A histidine sits on a helix of the target, a bacterial protein with a polymerase beta nucleotidyltransferase domain. Its ring can both pack against other side chains and form hydrogen bonds, and the nanobody we start from is modelled right up against it. All structures and changes in binding described here are computed, and none has been measured.

The target sequence: MNRVDNIIRTIASEFHQIFDVNVSLLLFGSRANNTASQYSDIDLAIQHTQELDGNKMRKFQNFIDNMPTLYSVDLLDINDASAELKKQINHSSILL

The starting nanobody, numbered sequentially along its chain: QVQLQESGGGLVQAGGSLRLSCAASGNIFRINLAGWYRQAPGKEREFVASIARYGFTSYADSVKGRFTISRDNAKNTVYLQMNSLKPEDTAVYYCAVLAELPDLPGVPYSYWGQGTQVTVSS

Predicted structure:
Amino acid sequence: MNRVDNIIRTIASEFHQIFDVNVSLLLFGSRANNTASQYSDIDLAIQHTQELDGNKMRKFQNFIDNMPTLYSVDLLDINDASAELKKQINHSSILL
Amino acid sequence: QVQLQESGGGLVQAGGSLRLSCAASGNIFRINLAGWYRQAPGKEREFVASIARYGFTSYADSVKGRFTISRDNAKNTVYLQMNSLKPEDTAVYYCAVLAELPDLPGVPYSYWGQGTQVTVSS
Repeated sequence: MNRVDNIIRTIASEFHQIFDVNVSLLLFGSRANNTASQYSDIDLAIQHTQELDGNKMRKFQNFIDNMPTLYSVDLLDINDASAELKKQINHSSILL
Repeated sequence: QVQLQESGGGLVQAGGSLRLSCAASGNIFRINLAGWYRQAPGKEREFVASIARYGFTSYADSVKGRFTISRDNAKNTVYLQMNSLKPEDTAVYYCAVLAELPDLPGVPYSYWGQGTQVTVSS
């Protein structure tokens, strides 16, 4: 059983329930570039071109905060990322 | 520029199956993400299933195990196989995609179909 894969799929399903296709969720960091250990964080970025709905963002953040927390889930708005981090995400992320 | 056409809807008895198709036409570089959404009368549109370019799939809990999303990149077509249909699945089903155009690589846009009616009788 791959517990981390199940956690990621659960998060993605909730994301798509809250947002539509014009907002994307990306997995990045060690789990996206095959350098993760079993204890590595789950690094997620939200990609969007229009302003995010604050109510939907709050709902998604509450879902993340209330998950069983075997792993640390870090959620980043890609527009807040440094240029260096944006380059990393654009190069080696997995679209969920 | 990009147009989506759903097909495959119709009337089916409970327990039956339908396969929806969504054909994307126009000058498309690639489809990054595709999804199916549905809306019953008087209700908000809800998520059904999605498939990302690399094959990652997601499903709403209400359809998990009964519905399967897939894509044929050569045809720019997305499918929803719906098995074990229930009256609660009755809705207009919409296809949506996040796609890039050849003239604007790296800048994806969302596109929506006009919908196809699925009616499941008891």

That histidine is the target's His16, which shares its helix with Ile8, Arg9, Ala12, Ser13 and Gln17. The site also takes in a loop running from Phe19 to Val23 and a tail ending in Ile94, Leu95 and Leu96. A script edits the nanobody, always working from the best design so far, which we call the parent.

Design 1 changes Ala52 to Thr and Tyr54 to Ser, both in CDR2. Ala52 rests on the target's Leu95, while Tyr54 has no steady contact. When these edits are applied, binding should weaken sharply. The model finds no reliable pose, so there are no new contacts to explain the loss, and the parent stays.

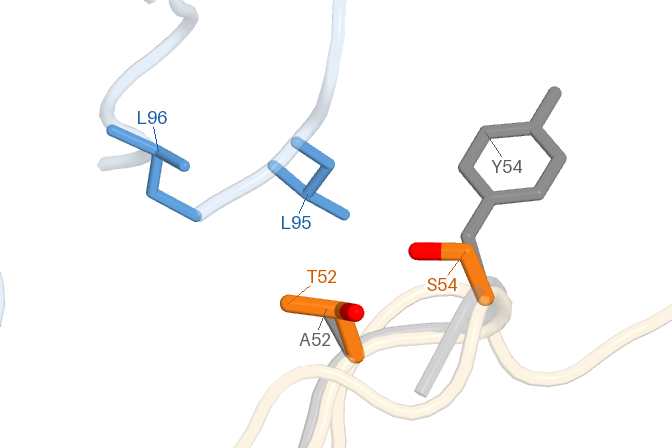
Ala52 to Thr and Tyr54 to Ser, overlaid on the parent's pose near Leu95 and Leu96, with old side chains gray, new ones orange and target residues blue. Here and below, any dashes link polar atoms that lie close in one sampled model; the text follows the consensus of the predictions, so the two can differ.

Design 2 pairs Tyr54 to Ser with Asp103 to Arg in CDR3. Neither old residue touches the target consistently. This variant looks like a far worse binder in the prediction and has no convincing pose. Reversing a charge could affect how CDR3 sits, but the contacts offer no explanation. Both edits are dropped.

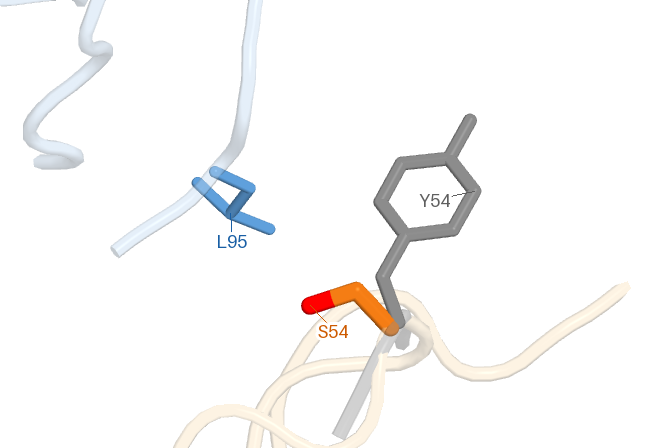
Tyr54 to Ser, overlaid on the parent's pose near the target's Leu95.

Design 3 changes Leu33 to Arg in CDR1 and Tyr59 to Trp in CDR2. Leu33 lies against the target's His16 and Val21, and Tyr59 makes a backbone hydrogen bond with its Ser13. Computationally, this design binds far more favorably, and it becomes the parent. Arg33 still leans on His16 and now hydrogen bonds to the Val21 backbone. Trp59 keeps the Ser13 bond and adds packing against the target's Arg9. Arginine's long stem can stand in for leucine while its tip donates hydrogen bonds, and tryptophan offers Arg9 a broader ring. Either edit, or both, could account for the gain.

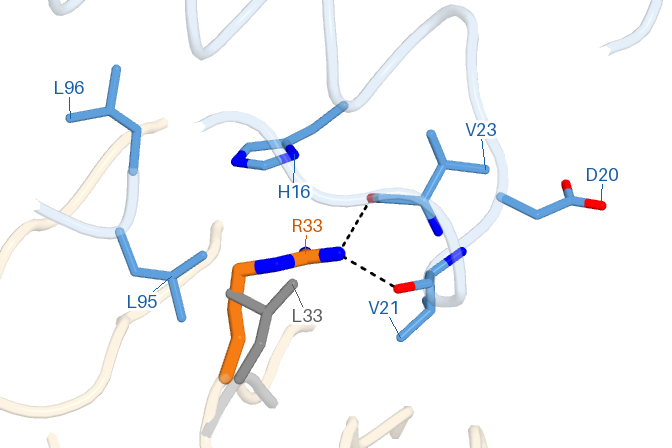
Leu33 to Arg, with the target's His16, Val21 and Val23 among the surrounding residues.

Design 4 returns Trp59 to Tyr and changes Leu101 to Gly in CDR3. Trp59 engages the target's Arg9 and Ser13, whereas Leu101 has no regular partner. The predicted effect is to make the nanobody bind much worse. It adopts a different pose, in which neither new residue holds a contact. The smaller ring may matter, as may a loop loosened by glycine. We keep the parent.

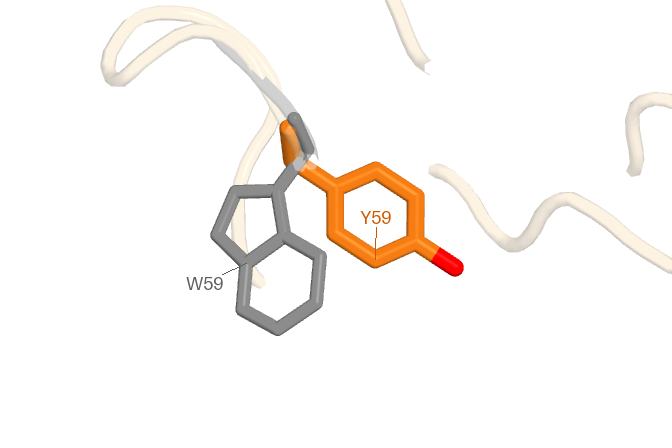
Trp59 to Tyr, with the parent overlaid on the new pose and no target residue close enough to draw.

Design 5 changes Ser50 to Ala and Ala52 to Thr in CDR2. In the parent, Ser50 only grazes the target's His16, and Ala52 sits on its Leu95. Predicted binding rises, and both edits are carried forward. Ala50 remains at the edge of His16, while Thr52 packs against Leu95 and Leu96 and hydrogen bonds to the Leu95 backbone. The binder's Tyr54 also reaches Leu95, and its Leu98 meets the target's Val21. Threonine plausibly suits this tail because it has a methyl for the leucines and a hydroxyl for the backbone. It was also present in design 1, so it is no guarantee by itself.

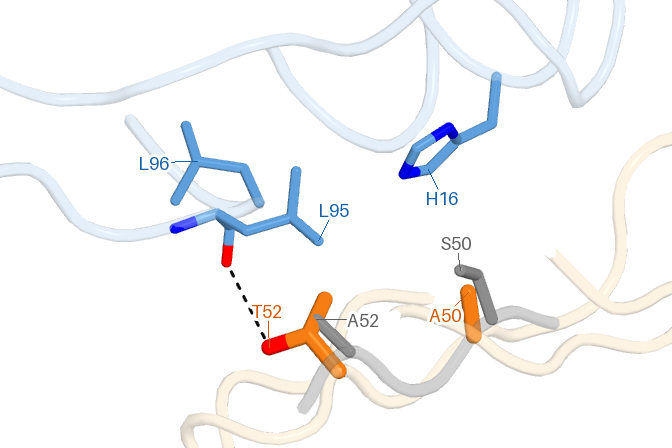
Ser50 to Ala and Ala52 to Thr beside the target's His16, Leu95 and Leu96.

Design 6 examines Thr52 to Arg and Phe56 to Tyr. Thr52 holds the target's tail, and Phe56, also in CDR2, nestles among the target's Ile8, Arg9, Ala12 and Leu96. Modelled binding is greatly diminished, with no dependable pose, so the parent stands. Arginine may be too large for the space by the tail, and tyrosine may push a hydroxyl into a mostly greasy pocket.

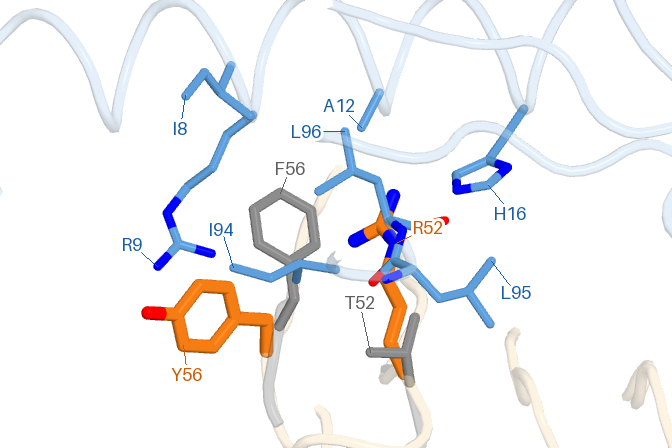
Thr52 to Arg and Phe56 to Tyr, overlaid on the parent's pose near the target's Ile8, Arg9, Ala12, Leu95 and Leu96.

Design 7 returns Ala50 to Ser and changes Pro102 to Val in CDR3. Ala50 just brushes the target's His16, and Pro102 has no lasting contact. With these edits, binding should weaken greatly. No credible pose emerges, and the parent is retained. The contacts do not explain this, particularly as earlier parents carried Ser50.

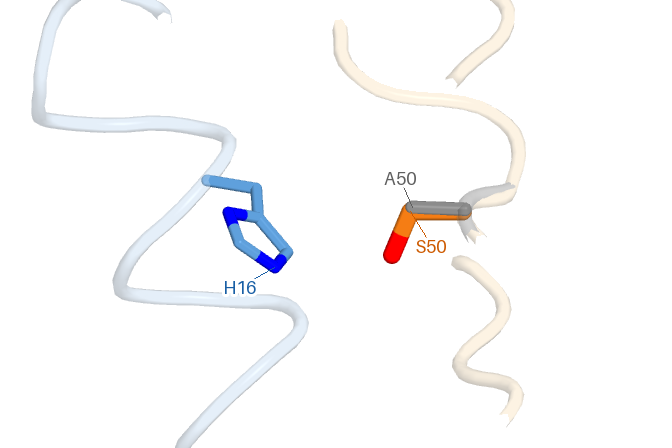
Ala50 to Ser, overlaid on the parent's pose beside the target's His16.

Design 8 changes Thr52 to Val and Ser58 to Thr in CDR2. Thr52 packs and hydrogen bonds at the target's tail, while Ser58 skims its helix. The variant looks like a worse binder in the model and is set aside. Val52 still touches both tail leucines but loses the hydrogen bond, and Thr58 settles against the target's Ala12, Ser13 and His16. The binder's Arg45 gains a salt bridge to the target's Asp20, but Phe56 loses Ile8 and Ala12, and Arg33 loses a backbone bond it had formed with Val23. Valine is shaped like threonine, so the missing hydroxyl is one suspect. Crowding by Thr58 is another.

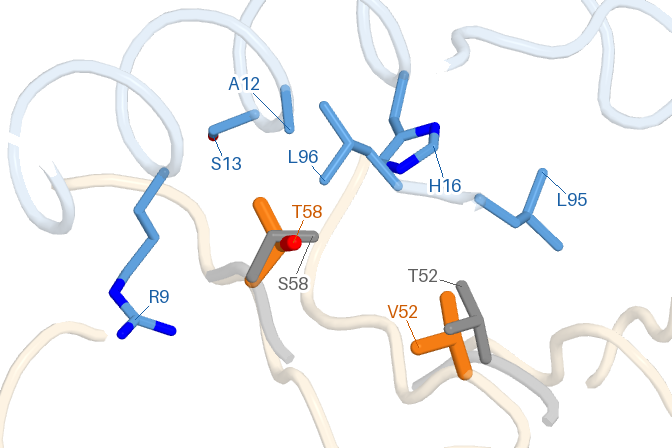
Thr52 to Val and Ser58 to Thr, with the target's Ala12, Ser13, His16, Leu95 and Leu96.

Design 9 returns Arg33 to Leu and Thr52 to Ala. Arg33 lies on the target's His16 and bonds to the backbone of its Val21 and Val23, while Thr52 grips the tail. Computationally, this design binds far less favorably, and the parent remains. The pose shifts, Leu33 keeps only His16, and Ala52 hardly reaches the tail leucines. Neither new side chain can hydrogen bond, which probably loosens two parts of the interface at once.

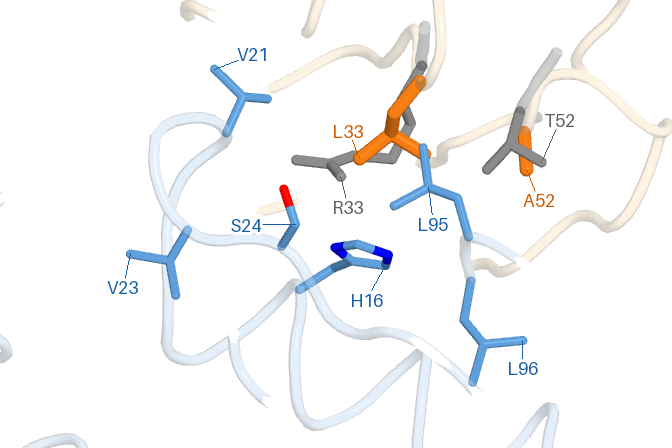
Arg33 to Leu and Thr52 to Ala near the target's His16, Val21, Val23, Leu95 and Leu96.

Design 10 combines Tyr54 to Ser with Pro102 to Val. In this parent, Tyr54 lies against the target's Ile94 and Leu95, and Pro102 has no steady partner. The edits are predicted to make the nanobody bind better, giving a new parent. Ser54 keeps both contacts and adds a hydrogen bond to the Leu95 backbone. Val102 stays off the target, and the framework's Tyr37 gains a bond to the backbone of the target's His16.

Serine's short reach seems to suit the tail backbone, although Val102 could contribute indirectly. Both edits appeared in earlier losing designs, so context evidently matters. Ser54 may need neighbors such as Ala50 and Thr52 to bring it into position.

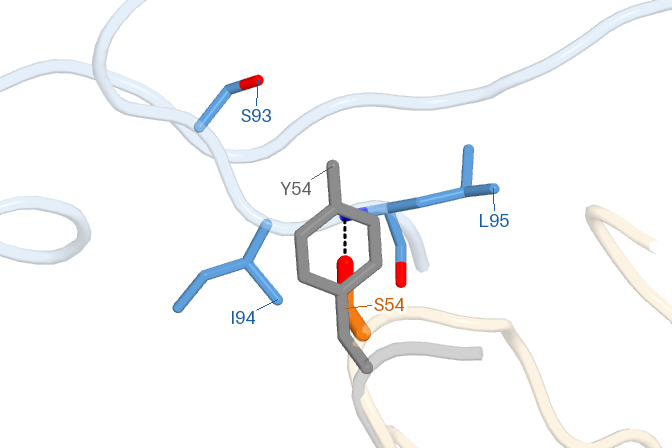
Tyr54 to Ser next to the target's Ser93, Ile94 and Leu95.

Design 11 changes Trp59 to Val and, in CDR3, Leu98 to Val. Trp59 now covers the target's Met1 and Arg9, with backbone hydrogen bonds to Arg9 and Ser13, and Leu98 touches the target's Asn22. Predicted binding drops steeply, and neither edit is kept. Val59 retains only the Ser13 bond, and Val98 contacts the target's Val21 instead of Asn22. The binder's Ala96 and Ser110 each lose a contact with that loop, and new contacts from Arg33 and Thr57 do not appear to compensate. Valine is probably too small to replace the tryptophan ring, though the change in CDR3 may share the cost.

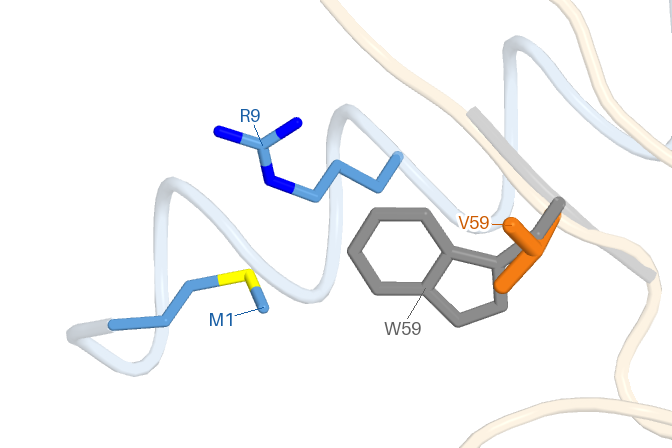
Trp59 to Val beside the target's Met1 and Arg9.

Design 12 examines Arg33 to Leu and Ser54 to Tyr. Arg33 hydrogen bonds to the target's loop backbone, and Ser54 to its tail backbone. Computed binding is diminished, leaving the parent in place. Leu33 packs against the target's His16 and Val21, and Tyr54 against Leu95, but the hydrogen bonds at both positions are gone. Packing alone seems a poorer match for these stretches of exposed backbone.

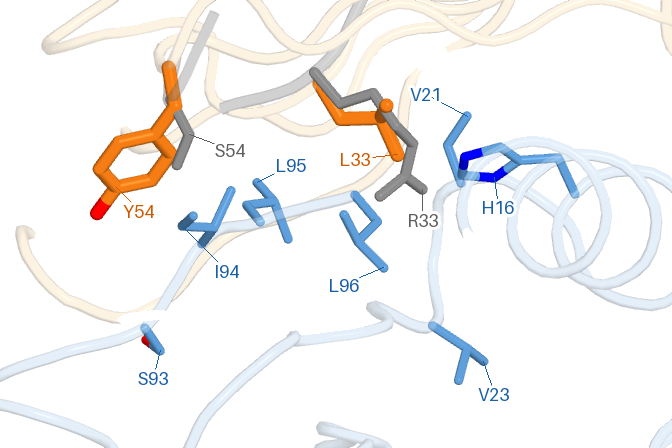
Arg33 to Leu and Ser54 to Tyr, with the target's His16, Val21, Val23, Ile94 and Leu95.

Design 13 changes Asn32 to His in CDR1 and Arg53 to Pro in CDR2. Both old residues make only glancing contact with the target's Leu95. When these edits are applied, binding should weaken, so the parent continues. His32 stays at the fringe, and Pro53 has no steady contact. Next door, Ser54 loses its hydrogen bond and its contact with the target's Ile94, and Tyr37 loses its bond to His16. Proline restricts the backbone and may bend CDR2 out of position.

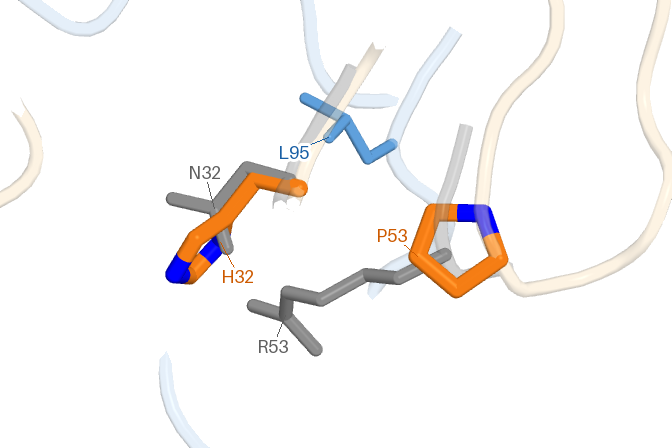
Asn32 to His and Arg53 to Pro near the target's Leu95.

Design 14 changes Arg33 to Asn and Arg53 to Gln. Arg33 spans the target's His16, Val21 and Val23, while Arg53 only brushes its Leu95. The variant looks like a much worse binder computationally, lacks a trustworthy pose and is discarded. Asparagine can donate hydrogen bonds but is probably too short to reach the same backbone. Removing two positive charges may also play a part.

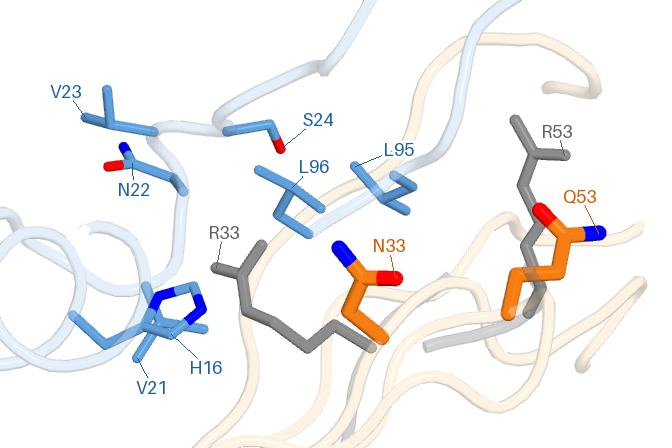
Arg33 to Asn and Arg53 to Gln, overlaid on the parent's pose near the target's His16, Val21, Val23 and Leu95.

Design 15 changes Ala50 to Thr and Phe56 to Thr. Ala50 borders the target's His16, and Phe56 fills the pocket between the target's helix and tail. In the computation, this design binds far less favorably and finds no reliable pose, so the parent holds. Threonine would leave much of the pocket empty, and its branch at position 50 might crowd His16.

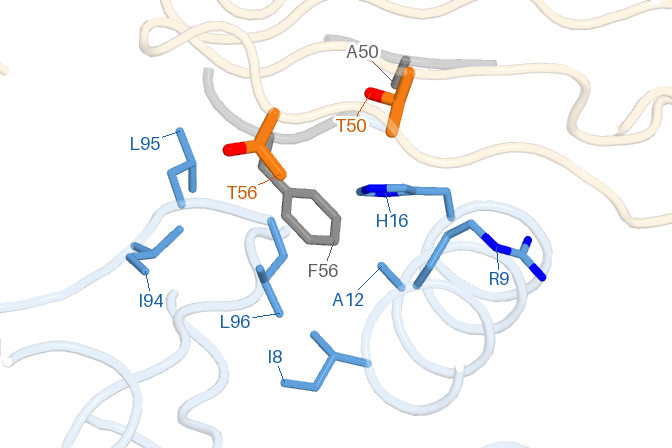
Ala50 to Thr and Phe56 to Thr, overlaid on the parent's pose near the target's Ile8, Ala12, His16 and Leu96.

Design 16 changes Phe56 to Asp and Thr57 to Gly in CDR2. Phe56 occupies that same pocket, and Thr57 lightly touches the target's Arg9. The prediction is that these edits make the nanobody bind far worse, with no convincing pose, and they are dropped. Although Arg9 is nearby, aspartate would put a charge against the target's Ile8 and Leu96, which is likely to be costly. Glycine may also slacken the loop.

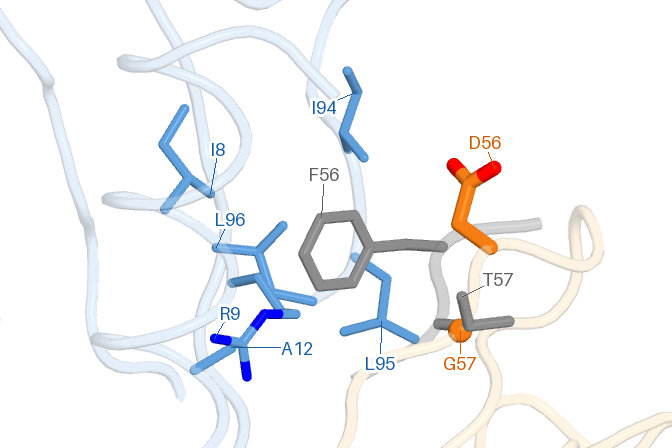
Phe56 to Asp and Thr57 to Gly, overlaid on the parent's pose near the target's Ile8, Arg9, Ala12 and Leu96.

Design 17 returns Arg33 to Leu and Trp59 to Tyr. Arg33 ties down the target's loop, and Trp59 lies across its Met1 and Arg9. Predicted binding drops a long way, no dependable pose remains, and the parent stays. This reverses design 3, and it suggests that the later edits rely on at least one of those two residues.

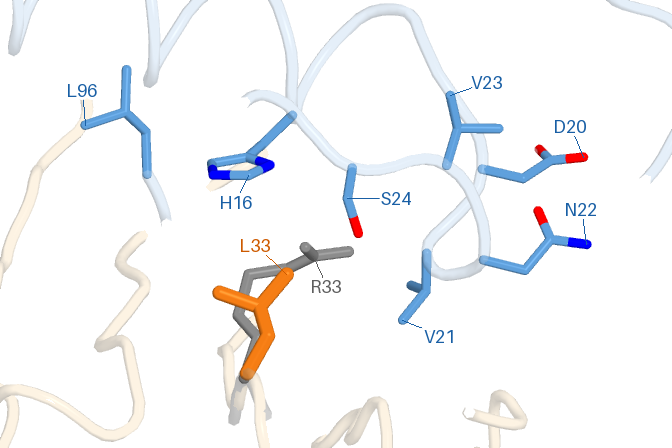
Arg33 to Leu, overlaid on the parent's pose near the target's His16, Val21 and Val23.

The best overall is design 10, which has a confidently modelled interface and is predicted to bind far better than the starting nanobody. It carries Leu33 to Arg, Ser50 to Ala, Ala52 to Thr, Tyr54 to Ser, Tyr59 to Trp and Pro102 to Val.

Its sequence: QVQLQESGGGLVQAGGSLRLSCAASGNIFRINRAGWYRQAPGKEREFVAAITRSGFTSWADSVKGRFTISRDNAKNTVYLQMNSLKPEDTAVYYCAVLAELVDLPGVPYSYWGQGTQVTVSS

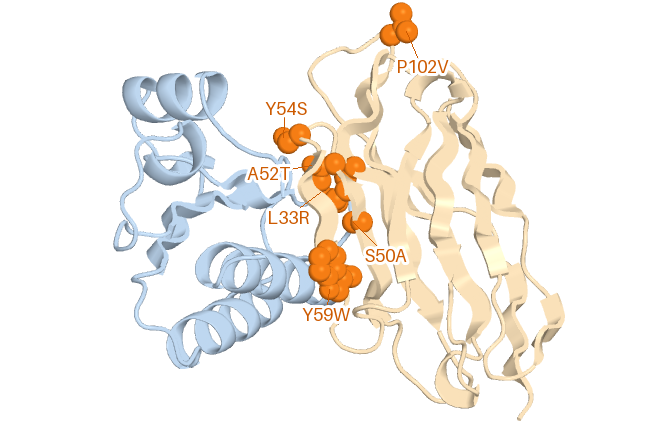
The whole final complex, with the target pale blue, the binder pale orange and the side chains that differ from the start shown as orange spheres.

For this target, the predictions favor aromatic rings along the helix and hydrogen bonds to the exposed backbone on either side. On the helix, that means the binder's Phe56 in the pocket formed by Ile8, Arg9, Ala12 and Leu96, and its Trp59 over Met1 and Arg9. For the target's loop, they favor a long donor, Arg33, which crosses His16 to reach the Val21 and Val23 backbone. For the tail, they favor the small hydroxyl-bearing Thr52 and Ser54, both bonded to the Leu95 backbone, with a compact Ala50 close by. The framework helps too: Tyr37, Phe47 and Trp112 cover the target from Ser13 to Val21, and Asp61 forms a salt bridge with its Arg9.

The predictions disfavor shorter side chains at binder positions 33 and 59, polar or charged replacements for Phe56, a bulky or purely nonpolar residue at 52, and proline at 53. Because every edit came with a partner, these preferences are best supported in combination, and an edit that scores poorly on one parent may be worth trying again on another.